The target was a DUF1292 domain-containing protein from Brevibacillus, possibly represented here by a single domain. The site combined a hydrophobic strand with neighbouring helices and loops rich in acidic residues.

Target sequence: MKFYELHDPYYALIKAPDKNEAIKVYTEHVADDDGTLHEEIREVDRDYALVSFSKGSTEDNEKVPIKEILDDFTKDGSAVLLISRELL

Starting nanobody: QVQLQESGGGLVQPGGSLRLSCAASGSIASINKLGWYRQPPGKQREWVATILSVGRTYYADSVKGRFAISRDNAKNTVYLQMNDLKPEDTAVYYCNARKKDRDSWGQGTQVTVSS

Predicted structure:
């Protein structure tokens, strides 16, 4: 499983097997493709994604157990890990 | 289309706790955004908390550290644990599920925090 980050038009961190699936996940759950997603999407390494997810997960709840964060991060399948608060 | 029904509301003193439940009529496992909203008396409905399918949670600033959202996909149920309740938390609480382009809403459960 690979990890992808987008900053525009809305921030998201995505877990997916490849770039095409990551774009599909983004357009399904985050925002429509404005024609720039292919250029804006960046593959990030697992360590970066895990640290980003961990920081995001504690942003609203400082007491989230580390085990819970790891369990959520490692769940099977493609997923949106973080999403812009503008879209909540 | 998933049908949602909230329960667990009631009258509680300031500083008290309540746990809200939201039972779904079908599987919630594939639903990415599950959340709670509330409508205080005479005000617009406002966002409270969201849980993503991955388990990532988000909270409104006014409830951070006091409320906890969770989901149990096996029971098709979403929960909202509310601790250290304040009079300002008085509202009708609504459960929400987004599946594709459709929102599903429950009928709401009343929470009243009063001395």
């Amino acid at each position: 499983m690979k990890f992808y980050e987008l900053h525009d038009p809305y921030y998201a961190l995505i877990k997916a097997p490849d770039k095409n699936e990551a774009i599909k996940v983004y357009t399904e759950h985050v925002a429509d493709d404005d024609g720039t997603l292919h250029e804006e999407i960046r593959e990030v390494d697992r360590d970066y994604a895990l640290v980003s997810f961990s920081k995001g997960s504690t942003e609203d709840n400082e007491k989230v157990p580390i085990k819970e964060i790891l369990d959520d991060f490692t769940k099977d399948g493609s997923a949106v890990l973080l999403i812009s608060r503008e879209l909540l | 289309q998933v049908q949602l029904q909230e329960s667990g509301g009631g009258l509680v003193q300031p500083g008290g706790s309540l746990r809200l439940s939201c039972a779904a009529s079908g599987s919630i496992a594939s639903i990415n955004k599950l959340g709670w909203y509330r409508q205080p008396p005479g005000k617009q409905r406002e966002w409270v908390a969201t849980i993503l399918s991955v388990g990532r949670t988000y909270y409104a600033d006014s409830v951070k550290g006091r409320f906890a959202i969770s989901r149990d996909n096996a029971k098709n149920t979403v929960y909202l644990q509310m601790n250290d309740l304040k009079p300002e938390d008085t509202a009708v609480y609504y459960c929400n599920a987004r599946k594709k382009d459709r929102d599903s809403w429950g009928q709401g459960t009343q929470v009243t925090v009063s001395s």

Both chains are numbered sequentially, without an antibody numbering scheme. Every structure and effect on binding described here came from computation, not experiment. Each design was compared with the reference, the best design up to that point, and all substitutions were in the nanobody.

## Design 1: V54I

Val54 in CDR2 rested against target Ala79 and Leu81, and its backbone hydrogen-bonded to Lys75. With V54I, predicted binding was unchanged, so the starting nanobody remained the reference. Isoleucine kept those contacts and reached target Phe53 and Asp72, apparently fitting without benefit.

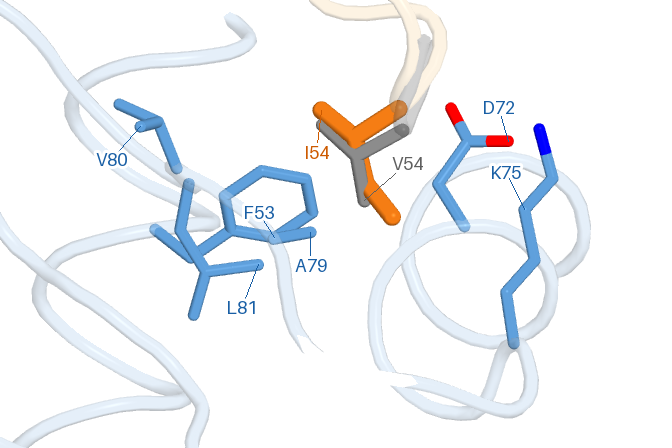
V54I (old side chain gray, new orange) near target Phe53, Ala79 and Leu81 (blue). Only one of the repeated predictions is pictured each time, with dashes for its possible hydrogen bonds; only those that persist from model to model count as bonds in the text.

## Design 2: Y59L and R102D

Tyr59 in CDR2 lay against target Asp60 and made backbone hydrogen bonds to Asp60 and Arg85; Arg102 in CDR3 had no lasting contact. The pair outperformed the starting nanobody in silico and became the reference. Leu59 preserved the tyrosine's contacts, and Asp102 stayed off the target. Nanobody Lys100, however, gained a salt bridge to target Asp32 and a hydrogen bond to the Thr27 backbone. CDR3 may have settled differently, though neither substitution could be credited alone.

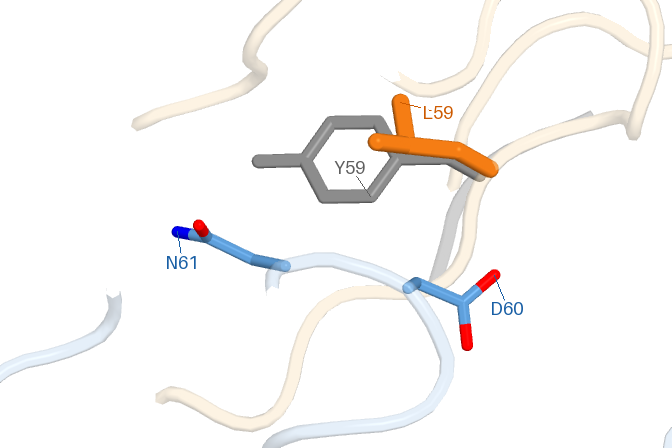
Y59L beside target Asp60 and Asn61.

## Design 3: K99R

Lys99 in CDR3 made no persistent target contact. K99R ranked level with the reference and was not kept. Arginine found no partner either, consistent with a conservative exchange outside the interface.

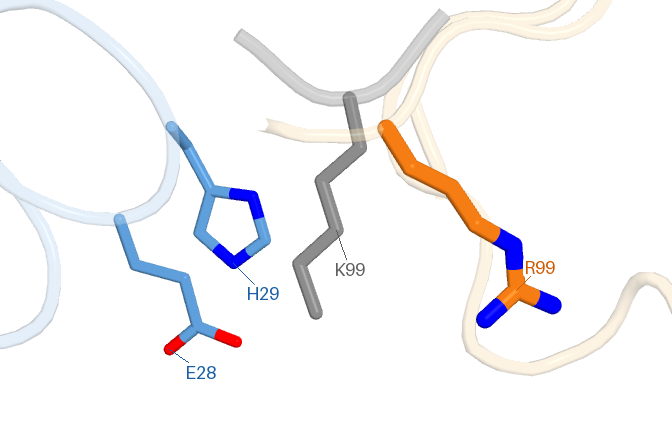
K99R with target Glu28 and His29.

## Design 4: R56G

Arg56 in CDR2 formed salt bridges with target Glu59 and Asp60, hydrogen-bonded to the Gly56 backbone and contacted Ser57 and Leu82, though it sat near the like-charged Arg85. R56G reduced predicted binding and was discarded. Glycine only grazed target Asp72, and nanobody Val54 lost its backbone hydrogen bond. Arginine's reach and charge probably suited this acidic patch.

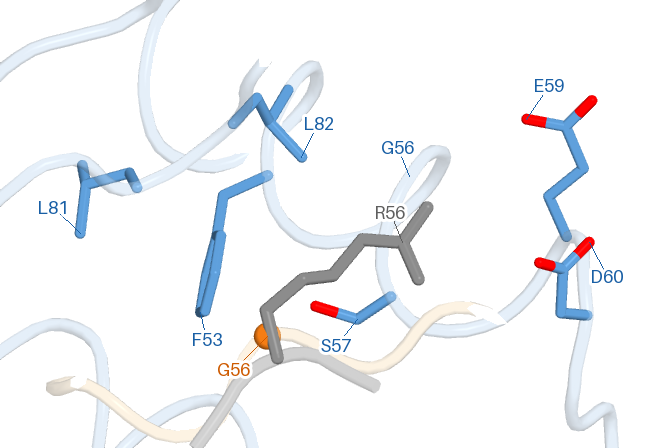
R56G with target Gly56, Glu59 and Asp60.

## Design 5: R98V

Arg98 in CDR3 only brushed target Leu87 and Leu88. R98V left predicted binding unchanged, and the reference stood. Valine made no stable contact, and nanobody Lys100 lost its hydrogen bond to target Thr27, suggesting that neither interaction mattered much.

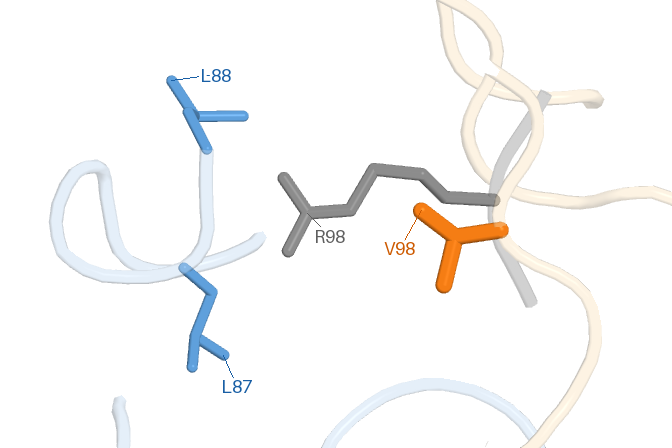
R98V near target Leu87 and Leu88.

## Design 6: G55N and R98Y

Gly55 in CDR2 lightly touched target Asp72 and Lys75, as Arg98 did Leu87 and Leu88. The combination ranked about equal to the reference and was set aside. Asn55 hydrogen-bonded to target Asp72, and Tyr98 skimmed His29. Meanwhile, nanobody Val54 lost its hold on target Lys75 and Ala79, and Lys100 its bond to Thr27. Gains and losses may have cancelled.

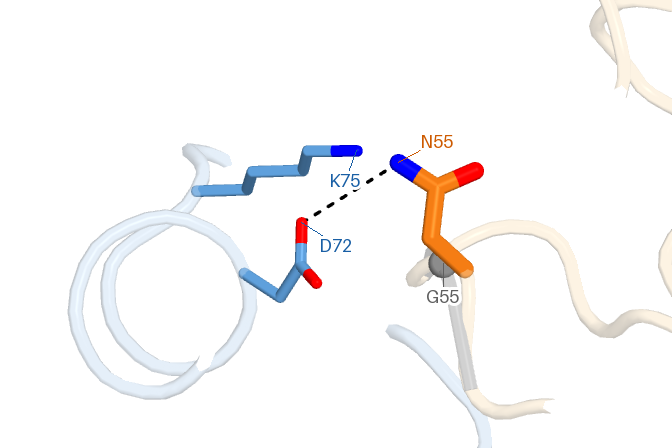
G55N beside target Asp72 and Lys75.

## Design 7: L52M and K99A

Leu52 in CDR2 packed against target Ile83, whereas Lys99 had no regular partner. This design underperformed in silico and was dropped. Met52 added target Val80 to its contacts, and Ala99 remained unengaged. Nanobody Tyr37 gained a hydrogen bond to the target Leu88 backbone, but Arg56 lost its salt bridge to Asp60. That loss may have outweighed the gains, although the substitutions were not separated.

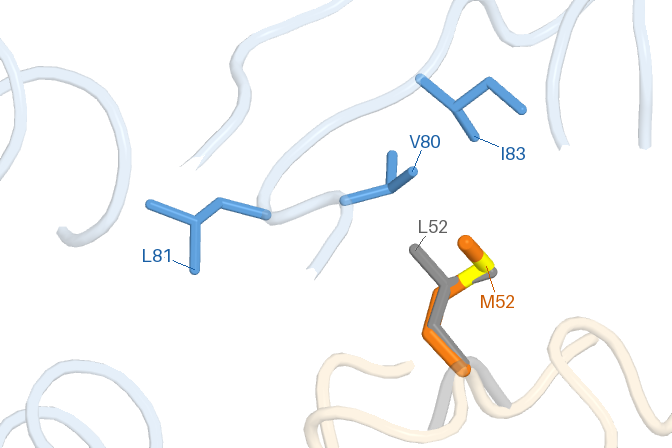
L52M against target Val80, Leu81 and Ile83.

## Design 8: Y58M and K100Q

Tyr58 in CDR2 hydrogen-bonded to the target Ile83 backbone and nestled against Ile83, Arg85 and Leu88. Lys100 engaged target Thr27, Glu28 and Asp32. Predicted binding fell sharply with both replaced, and the reference was retained. No reliable complex emerged. Losing the aromatic ring and its hydroxyl, the lysine's charge, or both could have been responsible.

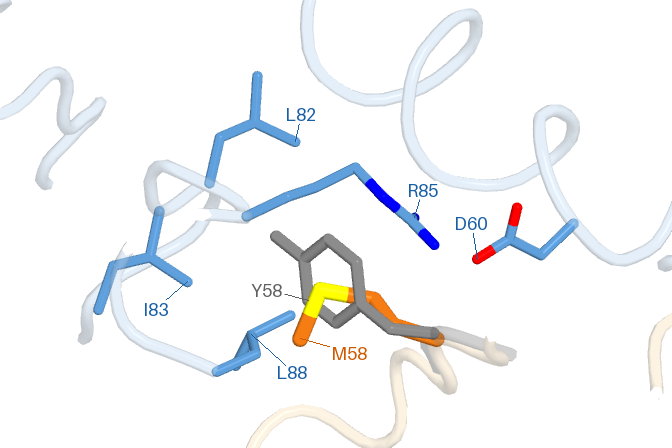
Y58M near target Ile83, Arg85 and Leu88.

## Design 9: G55W

Gly55, lacking a side chain, made only glancing contact with target Asp72 and Lys75. G55W ranked far lower and was rejected. The nanobody could not be placed with confidence. Since asparagine had been accommodated in design 6, tryptophan's bulk was a plausible cause.

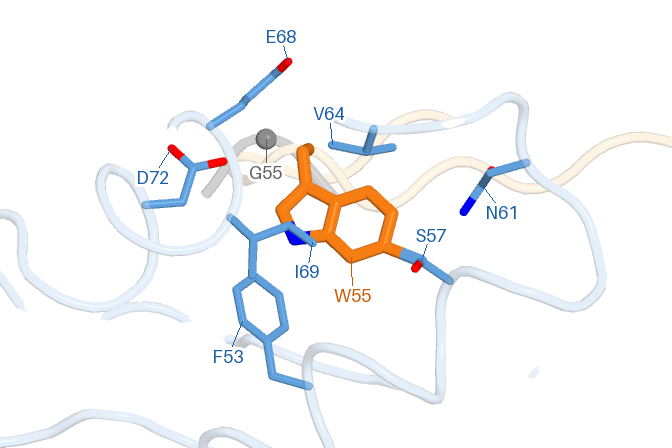
G55W with target Phe53, Glu68 and Asp72.

## Design 10: R56A and Y58G

Arg56 bridged target Glu59 and Asp60, while Tyr58 covered Ile83, Arg85 and Leu88. The double substitution greatly reduced predicted binding and was not adopted. The modelled arrangement was uncertain, presumably because two extensively engaged side chains had been stripped away together.

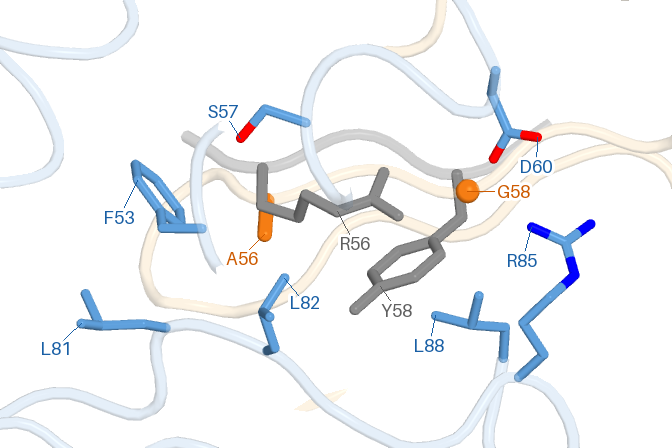
R56A and Y58G with target Asp60, Arg85 and Leu88.

## Design 11: V54W

In the reference, Val54 contacted target Phe53, Asp72, Ala79 and Leu81. V54W underperformed by a wide margin in silico and went no further. It yielded no dependable binding geometry. A niche that accepted isoleucine was probably too small for an indole ring.

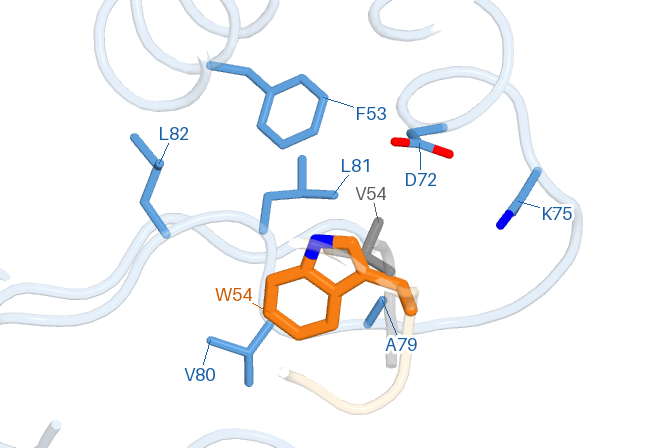
V54W among target Phe53, Ala79 and Leu81.

## Design 12: V54K

Val54 occupied that largely hydrophobic niche, its backbone bonded to target Lys75. V54K was expected to reduce affinity, so valine stayed. Lysine still touched target Ala79 and Leu81 and hydrogen-bonded to the Asp76 backbone, but it left Phe53, and nanobody Lys100 lost its bonds to Thr27 and Asp32. A long, charged chain seemed to suit the niche less well than a compact, nonpolar one.

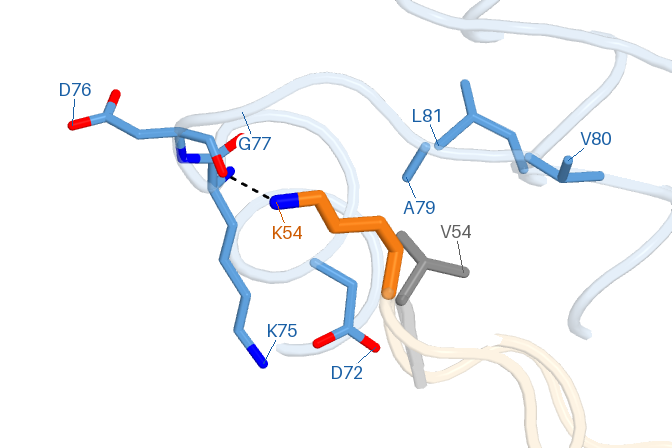
V54K near target Lys75, Asp76 and Leu81.

## Design 13: L52V

Leu52 leaned on Ile83 of the target strand. L52V ranked far below the reference and was abandoned. No trustworthy complex was available to explain so large an effect, but the shorter, β-branched valine may have failed to reach the strand.

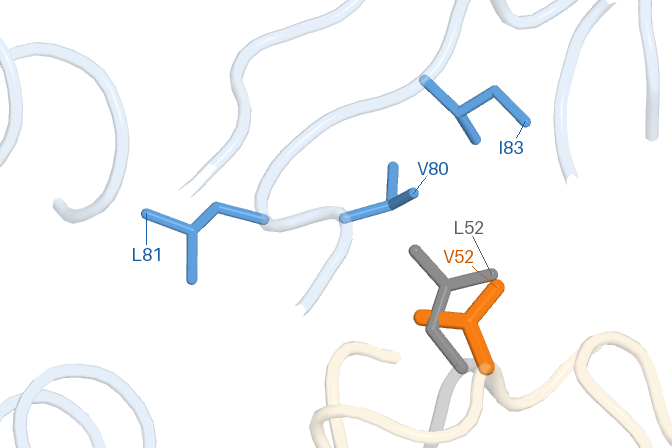
L52V with target Val80, Leu81 and Ile83.

## Design 14: Y58H

Tyr58 combined ring packing with a hydrogen bond to the target Ile83 backbone. With Y58H, predicted binding dropped steeply, and the reference held. The docking was too uncertain to assign contacts. Histidine can also hydrogen-bond, but its smaller ring probably could not span the same distance.

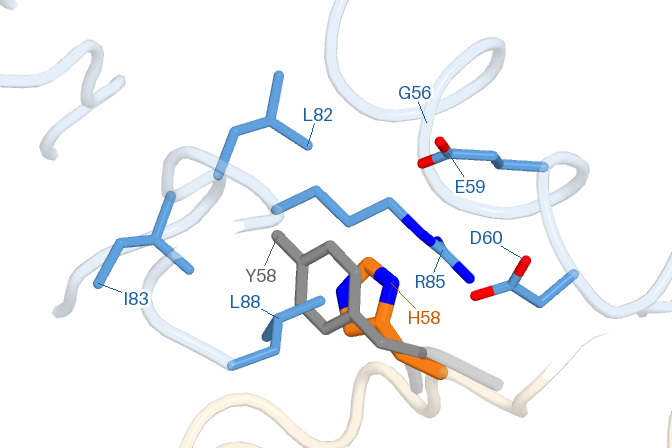
Y58H with target Ile83, Arg85 and Leu88.

## Design 15: Y58F

Y58F removed only the hydroxyl of Tyr58, whose ring lay against target Ile83, Arg85 and Leu88. The design ranked much lower and was not carried forward. It too lacked a credible bound structure. Because the ring remained, the result pointed to the hydroxyl's bond with target Ile83 as a key interaction.

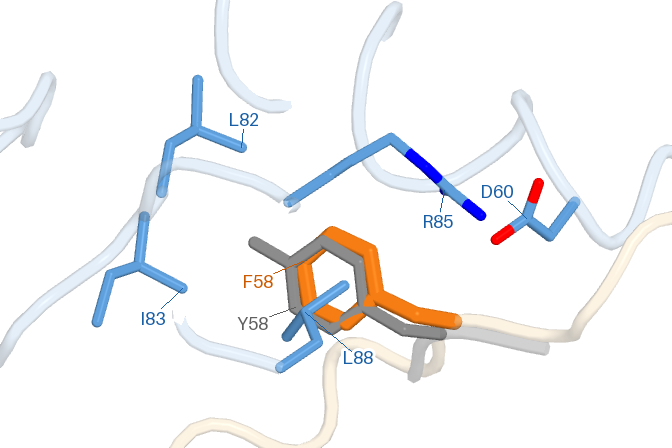
Y58F near target Ile83, Arg85 and Leu88.

## Design 16: L59I

Leu59 touched target Asp60 and bonded through its backbone to Asp60 and Arg85. L59I improved predicted binding and became the reference. Isoleucine made the same contacts, and nanobody Lys64 lost its salt bridge to target Asp60, so the contacts did not explain the gain. Possibly β-branching favored an extended backbone.

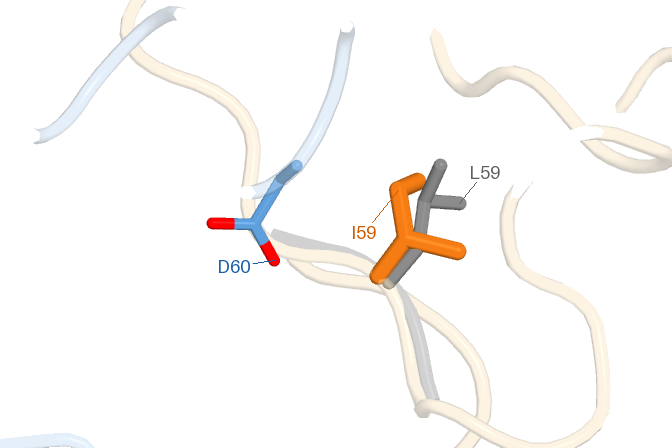
L59I beside target Asp60.

## Design 17: T57K

Thr57 in CDR2 scarcely reached target Asp60 and Asn61. T57K was expected to enhance affinity and was kept. Lysine formed a salt bridge with Glu68 on a target helix, its length and positive charge probably recruiting an acid beyond threonine's reach.

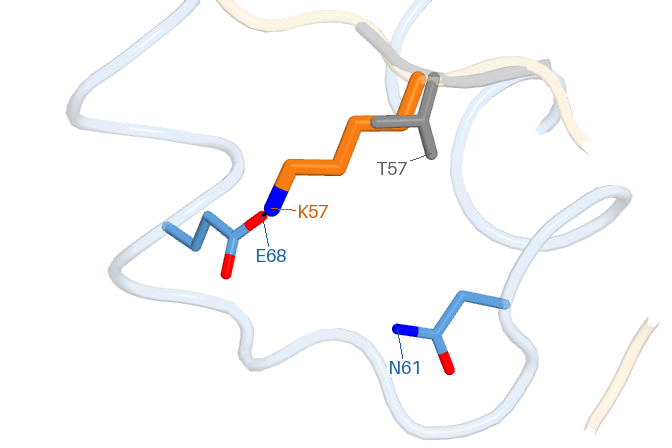
T57K with target Asn61 and Glu68.

## What the target favored

Design 17 was the best overall, carrying T57K, Y59I and R102D. It ranked far above the starting nanobody, with a moderately confident predicted interface.

Final nanobody: QVQLQESGGGLVQPGGSLRLSCAASGSIASINKLGWYRQPPGKQREWVATILSVGRKYIADSVKGRFAISRDNAKNTVYLQMNDLKPEDTAVYYCNARKKDDDSWGQGTQVTVSS

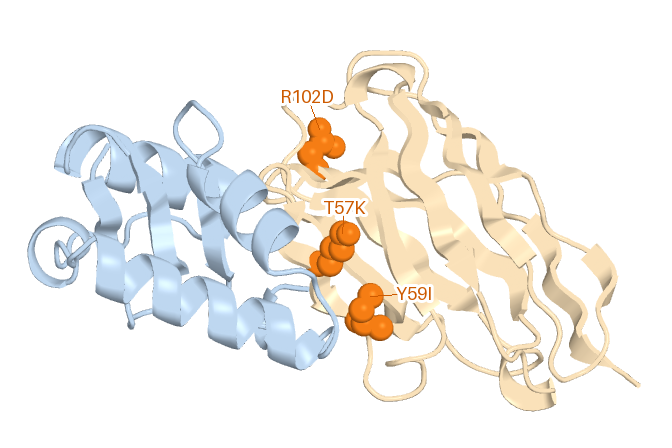
The final complex, with the target pale blue, the nanobody pale orange and the substituted side chains as orange spheres.

The predictions favored an interface carried by CDR2. Along the target strand, they preferred nanobody Tyr58 with its hydroxyl intact, Leu52 against Ile83, and valine or isoleucine at position 54 against Ala79 and Leu81. Toward the target's acids, they favored long, positive side chains: Arg56 for Asp60 and Lys57 for Glu68. Position 59 bonded through its backbone and did better with isoleucine than leucine. In CDR3, Lys100 paired with target Asp32, although its contribution was never isolated, while positions 98 and 99 tolerated some variation.

The changes to avoid, according to the predictions, were tryptophan at position 54 or 55, lysine at 54, shortening Leu52, removing the Arg56 side chain and replacing Tyr58, even with phenylalanine.